Q: What are the two sequences?

A: The target is DNA N-6-adenine-methyltransferase: MNTDLMFSSKTDLWYTPIDFYEGLNSEFNFTLDPCSTHKNAKCAKHFTEDDNGLLQNWGGEVVFCNPPYGRVLKEWVKKASDEAKKPNTTVVMLIPARTDTTYFHDYIYNKAKEVRFIRGRLKFGGSKNAAPFPSMVVVF

The starting design is a 91-residue minibinder: QKLNVSMEQLGALILKRFPPMKRVVERLMERYGDFRFPLSEDDIKQILMAAGYFVAALDDDEDELSEAYQEEFEAFLQRFADRSLEMKRQQ

Co-folded model of the target and the binder:
Amino acid sequence: MNTDLMFSSKTDLWYTPIDFYEGLNSEFNFTLDPCSTHKNAKCAKHFTEDDNGLLQNWGGEVVFCNPPYGRVLKEWVKKASDEAKKPNTTVVMLIPARTDTTYFHDYIYNKAKEVRFIRGRLKFGGSKNAAPFPSMVVVF
Amino acid sequence: QKLNVSMEQLGALILKRFPPMKRVVERLMERYGDFRFPLSEDDIKQILMAAGYFVAALDDDEDELSEAYQEEFEAFLQRFADRSLEMKRQQ
């Protein structure tokens, strides 16, 4: 019962650790969270799964984006890159630290403003265990 | 806190989110048969996060993991099975 509910497509499996978010927010002062739930939204302005942040305008915002991982991740990376070209727009993404993907080479490597590789591993979704992958912060 | 999860049950959770895992889940179902993994909620999160991590590397024209990535996921999952066998030996 609870396992099915916990791991449905609407479950925020990759929920950002609050202390990690707060550290970045002190630097960037985020105004938009384009892929959250109402219960775990980090910003007053936010888009949920039902809103579909990929279809929304991020222009003029300072965006914190921890997108869903899996096949759709490349679409979020492309969206972040495209939206960051708009005036007065900054996009900060938290994603797996992978250098061997098409999206890393197409949108991040020698193209992003900054890439920060996180030492150690983050604990997502309130998990007691660190993720089975390393993370990076990408500033577009 | 732990659930005894079959590979069929675990595969259903994986494929709901990550359809490109189909071939590796089919191989794992054959490999593990009726074996049940004693998995906590955190363990299941770890497995789903690992699946998502591997699927994120697929190009647009790829519908399944490379053999190397399938073997890596299989090795990752085997650690949970080995953990169960080690605990039984201590009893």

Q: Where do they meet?

A: The binder's third helix lies across target loops bearing Trp14, Gly70, Arg98 and Pro132, and the following binder loop reaches the target's Arg71 and Lys74. All structures here, and all verdicts on binding, are computed rather than measured. Mutated residues are always the binder's, and their partners the target's.

Q: What happens with proline in place of Arg17, leucine in place of Lys45 and glycine in place of Ala56? The originals touch Phe7 and Ser8, Leu13 and Gly125, and Gly70 and Leu73, respectively.

A: The design scores level with the parent sequence, which stays. The replacements make little contact, so the old contacts seem dispensable.

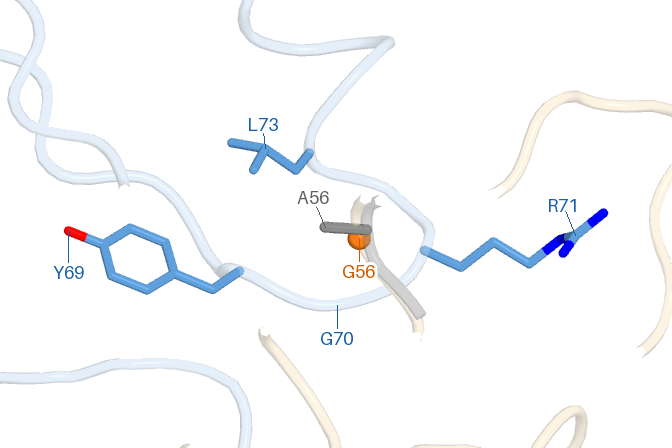
Glycine in place of Ala56 near the target's Gly70 and Leu73, with the old side chain gray, the new orange and target residues blue. In every panel, a dashed line is a polar contact in that particular model; some don't hold up in repeat predictions, and the text doesn't count them.

Q: And serine in place of Asp42, which touches Ser127 and Lys128, with valine in place of Phe76, which rests on Pro132?

A: This is expected to be a weaker binder. Serine loses the hydrogen bond to Lys128's backbone and valine loses Pro132; either could matter.

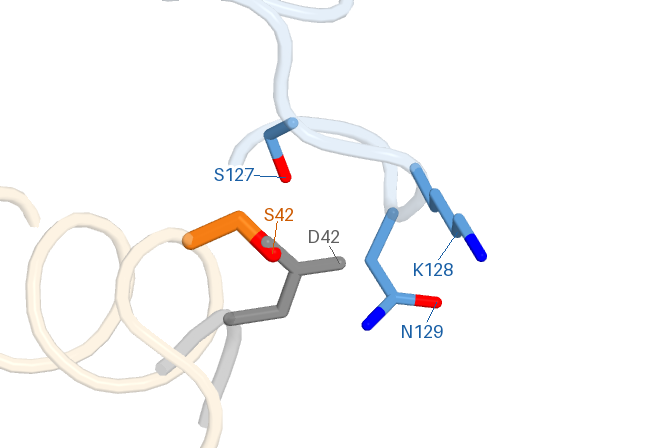
Serine in place of Asp42, beside the target's Ser127 and Lys128.

Q: Take isoleucine in place of Phe18, valine in place of Glu41, arginine in place of Tyr53 and proline in place of Asp59. Phe18 touches Trp14 and Gly70; Glu41, Met6; Tyr53, Pro96, Arg98 and Phe133; Asp59, Arg71 and Thr102.

A: It scores far below the parent sequence, with no reliable placement. Arginine may suit Tyr53's largely nonpolar pocket poorly, especially beside Arg98.

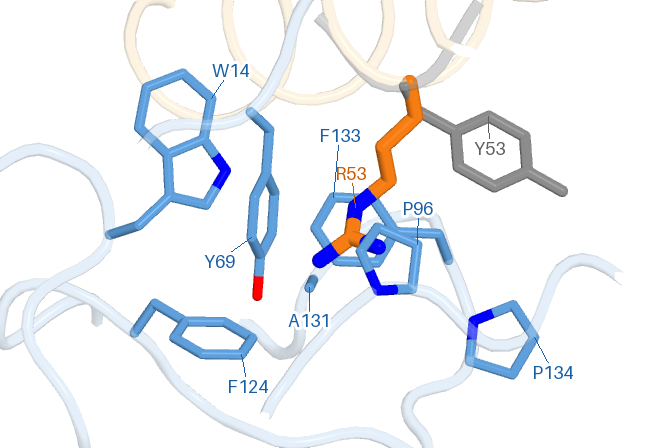
Arginine in place of Tyr53, overlaid on the earlier pose near the target's Pro96 and Phe133.

Q: What about tryptophan in place of that pocket's Tyr53, leucine in place of Ala56, against Gly70 and Leu73, and serine in place of Asp60, paired with Lys74?

A: A much weaker binder is expected, and its position is uncertain. The larger side chains may crowd the site, while serine cannot form a salt bridge.

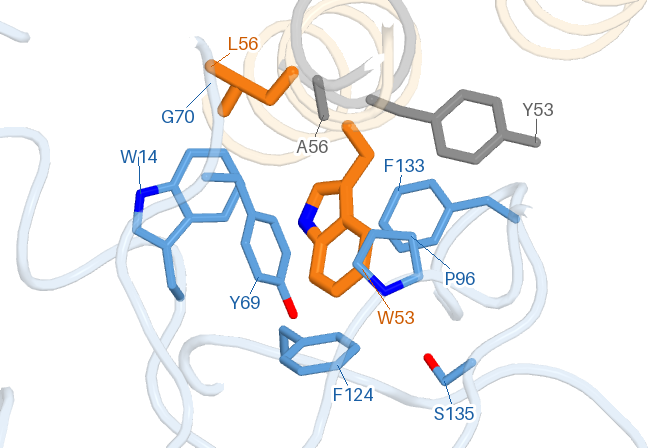
Tryptophan and leucine in place of Tyr53 and Ala56, near the target's Gly70 and Phe133.

Q: Suppose there is tryptophan in place of both Asp60, Lys74's partner, and the binder's Tyr69, hydrogen-bonded to Arg98 and Asp100?

A: The design scores below the parent sequence. Trp60 lies against Lys74 and Glu75, and Trp69 only grazes its partners. Bulk seems a poor substitute for polar bonds.

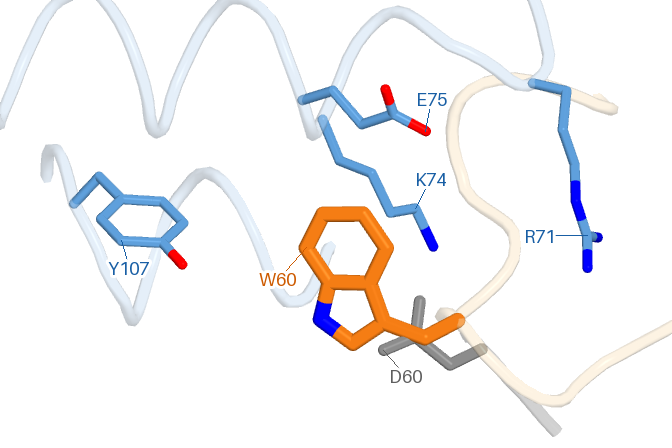
Tryptophan in place of Asp60, beside the target's Lys74 and Glu75.

Q: How about glutamine in place of Phe18, leucine in place of Glu41, histidine in place of Lys45 and tyrosine in place of Leu48? The originals cover Trp14, Gly70, Met6, Leu13, Gly125 and Phe7.

A: Expect a weaker binder. Leu41 keeps Met6 and His45 reaches Trp14, but Gln18 and Tyr48 merely brush the target, suggesting lost nonpolar packing.

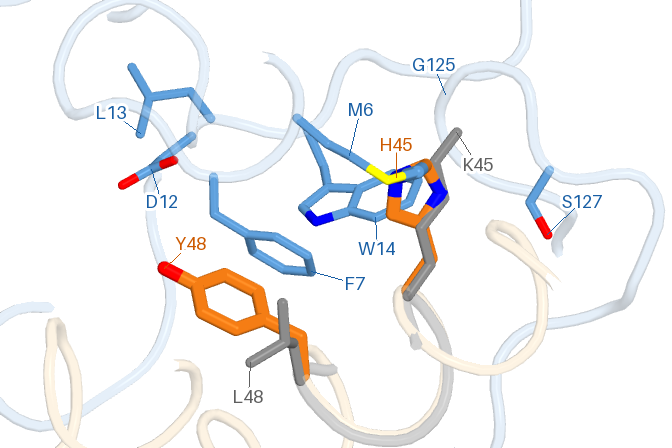
Histidine and tyrosine in place of Lys45 and Leu48, near the target's Phe7 and Trp14.

Q: And asparagine in place of Arg17, with leucine in place of both Phe18 and Asp42? These hold Phe7 and Ser8, Trp14 and Gly70, and Ser127 and Lys128.

A: It scores far below the parent sequence, and no dependable pose emerges. Losing both an aromatic ring and a hydrogen-bonding carboxylate may be responsible.

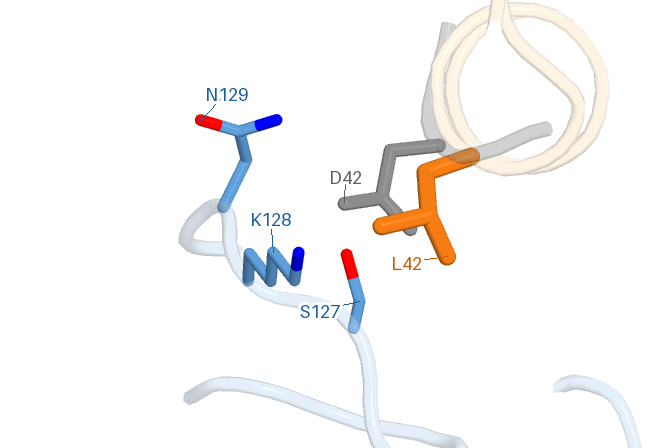
Leucine in place of Asp42, overlaid on the earlier pose beside the target's Ser127 and Lys128.

Q: Consider lysine in place of Arg17, isoleucine in place of Phe18 and glutamate in place of Asp60, whose partners include Ser8, Trp14 and Lys74, respectively.

A: This is expected to be a much weaker binder. All three lose their grip, and the binder's Gly52 loses its backbone bond to Gly70. Shape apparently matters even when charge is preserved.

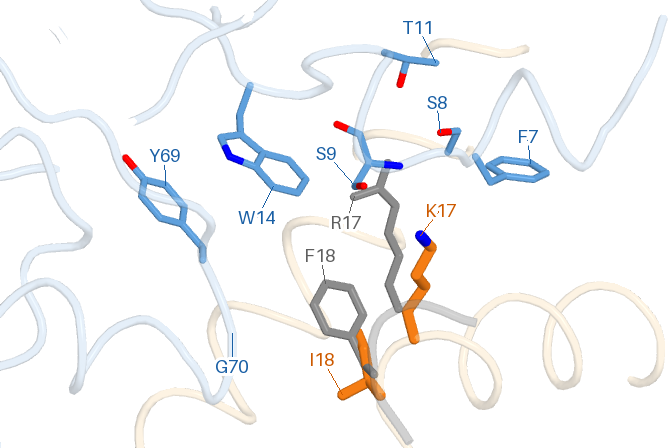
Lysine and isoleucine in place of Arg17 and Phe18, near the target's Ser8 and Trp14.

Q: What of glutamate in place of Pro20, which grazes Arg71, and glycine in place of Ala57, which grazes Arg98 and Thr101?

A: The design scores above the parent sequence and replaces it. Glu20 forms a salt bridge with Arg71, the likely benefit, though the binder's Phe54 also gains a backbone bond to Arg98.

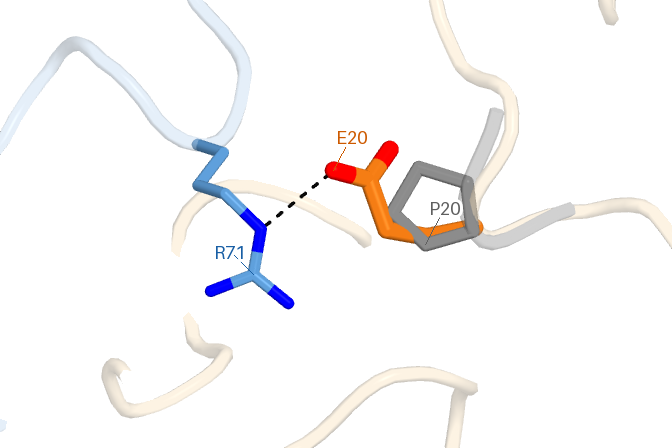
Glutamate in place of Pro20, beside the target's Arg71.

Q: Now take lysine in place of Arg17, glutamine in place of Val55, glutamate in place of Asp60 and arginine in place of Glu62. Arg17 bonds to Phe7 and Ser8, Asp60 to Lys74, and the others touch Arg71.

A: A weaker binder is expected. Lys17 meets Trp14, but the Lys74 salt bridge and several Arg71 contacts disappear. This positive patch probably disfavors another arginine.

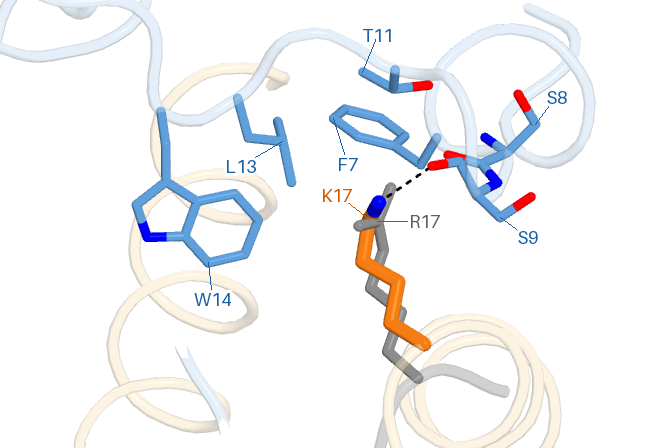
Lysine in place of Arg17, near the target's Phe7 and Trp14.

Q: And glutamate in place of Gln46, phenylalanine in place of Ala50 and leucine in place of Phe54? They touch Ser127, Asn129 and Ala130; Pro132; and Arg98, respectively.

A: This scores above the parent sequence and is carried forward. Glu46 and the binder's Asp42 and Asp43 hydrogen-bond to Asn129, Phe50 rests on Pro132, and Leu54 keeps the backbone bond to Arg98. The group may anchor the Asn129 loop better.

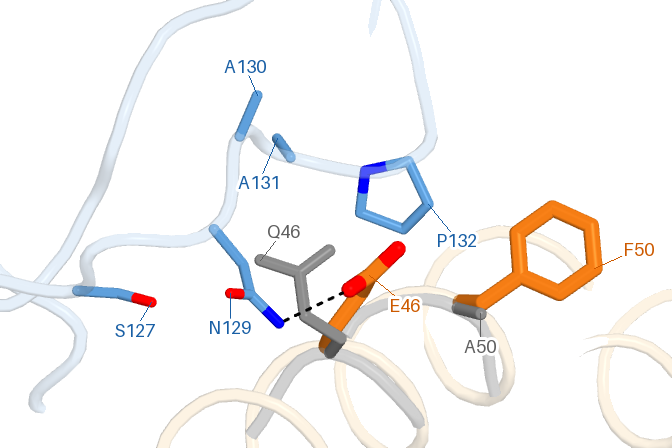
Glutamate and phenylalanine in place of Gln46 and Ala50, near the target's Asn129 and Pro132.

Q: What about methionine in place of both Phe18, on Gly70, and the binder's Tyr69, bonded to Arg98 and Asp100, with lysine in place of Glu46, bonded to Asn129?

A: It scores far below the parent sequence. The methionines make little contact, Lys46 touches Asn129 without bonding, and the binder's Asp42 loses bonds too. Reversing the charge may unsettle that network.

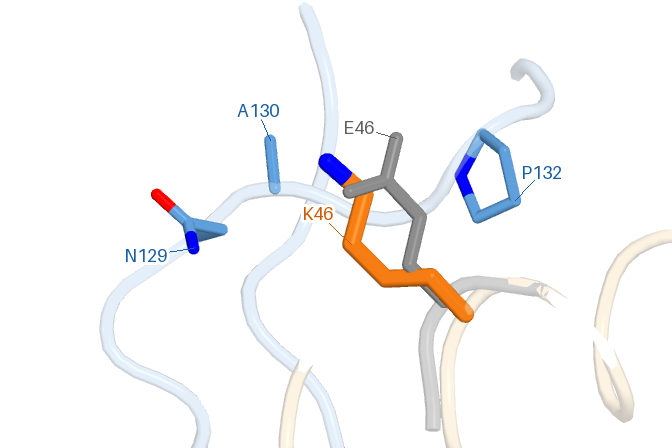
Lysine in place of Glu46, near the target's Asn129 and Pro132.

Q: And glutamine in place of Lys45, bonded to Gly125, with isoleucine in place of Leu58, which skims Arg71 and Lys74?

A: It scores about the same, so the parent sequence stays. Gln45 reaches Trp14 and Phe124's backbone, and Ile58's backbone bonds to Lys74, but the binder's Glu20 loses its salt bridge. These changes may cancel.

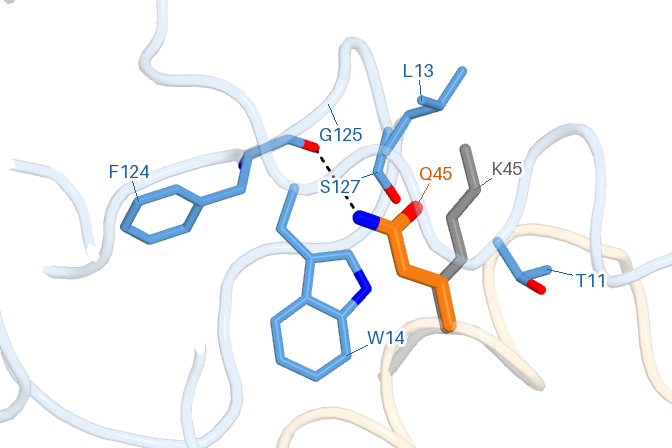
Glutamine in place of Lys45, near the target's Trp14 and Phe124.

Q: How does aspartate in place of Glu46, on Asn129 and Pro132, fare with tryptophan in place of Phe50, also on Pro132?

A: That is expected to be a weaker binder. Asp46 keeps Asn129 and Trp50 keeps Pro132, yet the binder's Asp42 loses contacts with Lys128 and Asn129. Side-chain size may matter here.

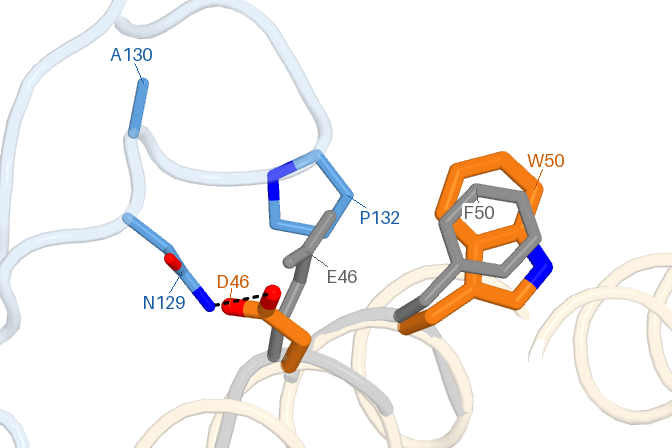
Aspartate and tryptophan in place of Glu46 and Phe50, near the target's Asn129 and Pro132.

Q: Take asparagine in place of Arg23, glutamine in place of Lys45, aspartate in place of Tyr69 and leucine in place of Phe76. Arg23 has no steady partner; the others touch Gly125, Arg98 and Asp100, and Pro132.

A: The design scores above the parent sequence and succeeds it. Asp69 forms a salt bridge with Arg98, as does the binder's Arg17 with Asp12. Gln45 again reaches Trp14 and Phe124, while Asn23 and Leu76 make no lasting contact. Charge pairing plausibly helps.

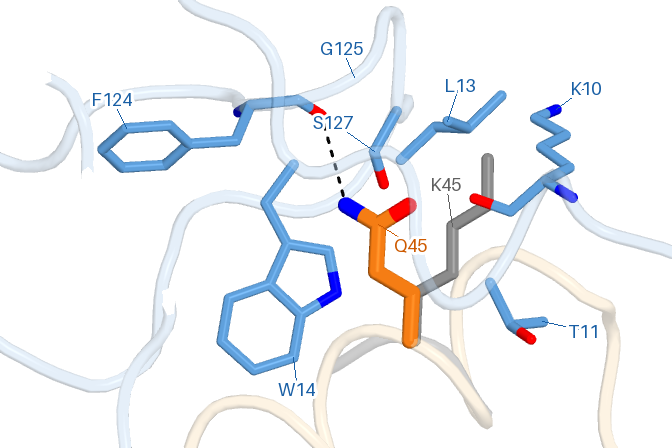
Glutamine in place of Lys45, near the target's Thr11, Trp14 and Phe124.

Q: What about methionine in place of both Glu20 and Gln45, leucine in place of Asp42 and glutamate in place of Met49? Glu20 pairs with Arg71 and Asp42 with Lys10, Gln45 touches Trp14 and Phe124, and Met49 nestles among Trp14, Phe124 and Phe133.

A: A much weaker binder is expected. The pose moves, both salt bridges vanish, and Glu49 puts a charge among aromatic rings, which is probably costly.

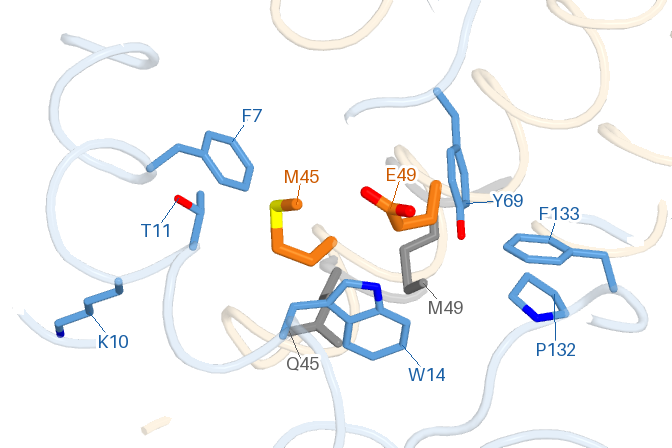
Glutamate and methionine in place of Met49 and Gln45, near the target's Trp14 and Phe133.

Q: And leucine in place of both Ala12 and Asp42, glutamine in place of Phe18 and serine in place of Glu46? Ala12 lacks a steady partner, Phe18 touches Gly70, and both acids bond to Asn129.

A: It scores below the parent sequence. Leu42 finds Tyr15 and Phe124, but Gln18 makes scant contact and neither Leu42 nor Ser46 bonds to Asn129. Packing apparently does not replace those bonds.

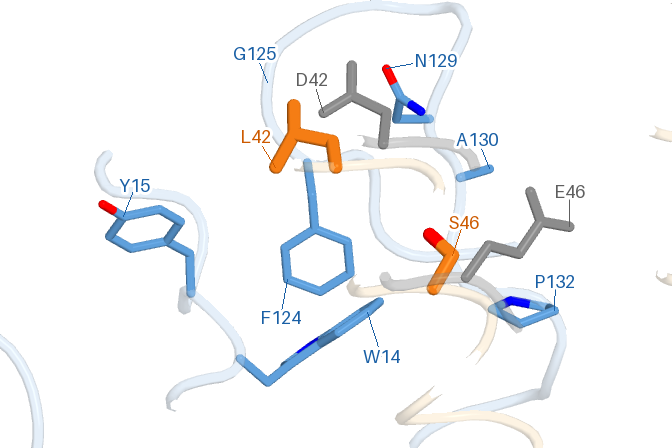
Leucine and serine in place of Asp42 and Glu46, near the target's Phe124 and Asn129.

Q: Which design is best overall, and what does this target want?

A: The one carrying Glu20, Asn23, Gln45, Glu46, Phe50, Leu54, Gly57, Asp69 and Leu76 scores far above the start, with a confidently modelled interface: QKLNVSMEQLGALILKRFPEMKNVVERLMERYGDFRFPLSEDDIQEILMFAGYLVAGLDDDEDELSEADQEEFEALLQRFADRSLEMKRQQ

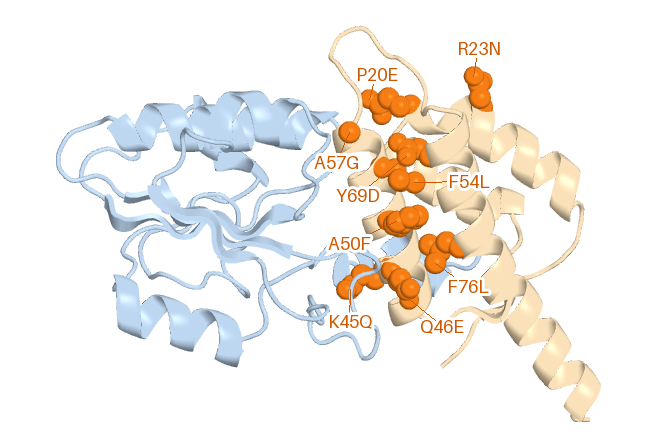
The final complex, with the target pale blue, the binder pale orange and mutated side chains as orange spheres.

Mutations always come in groups, so individual preferences are inferences. The predictions favor a nonpolar core: the binder's Met49 against Trp14 and Phe124, Tyr53 against Pro96 and Phe133, Phe50 on Pro132 and Phe18 on Gly70, with small residues at 52 and 56. Around it they favor acids: the binder's Asp42 and Glu46 at Asn129, Glu20 at Arg71, Asp60 at Lys74 and Asp69 at Arg98. Position 45 tolerates some variety. They disfavor charge in the core, extra bulk at 53 and 56, replacing Phe18, and removing or resizing those acids.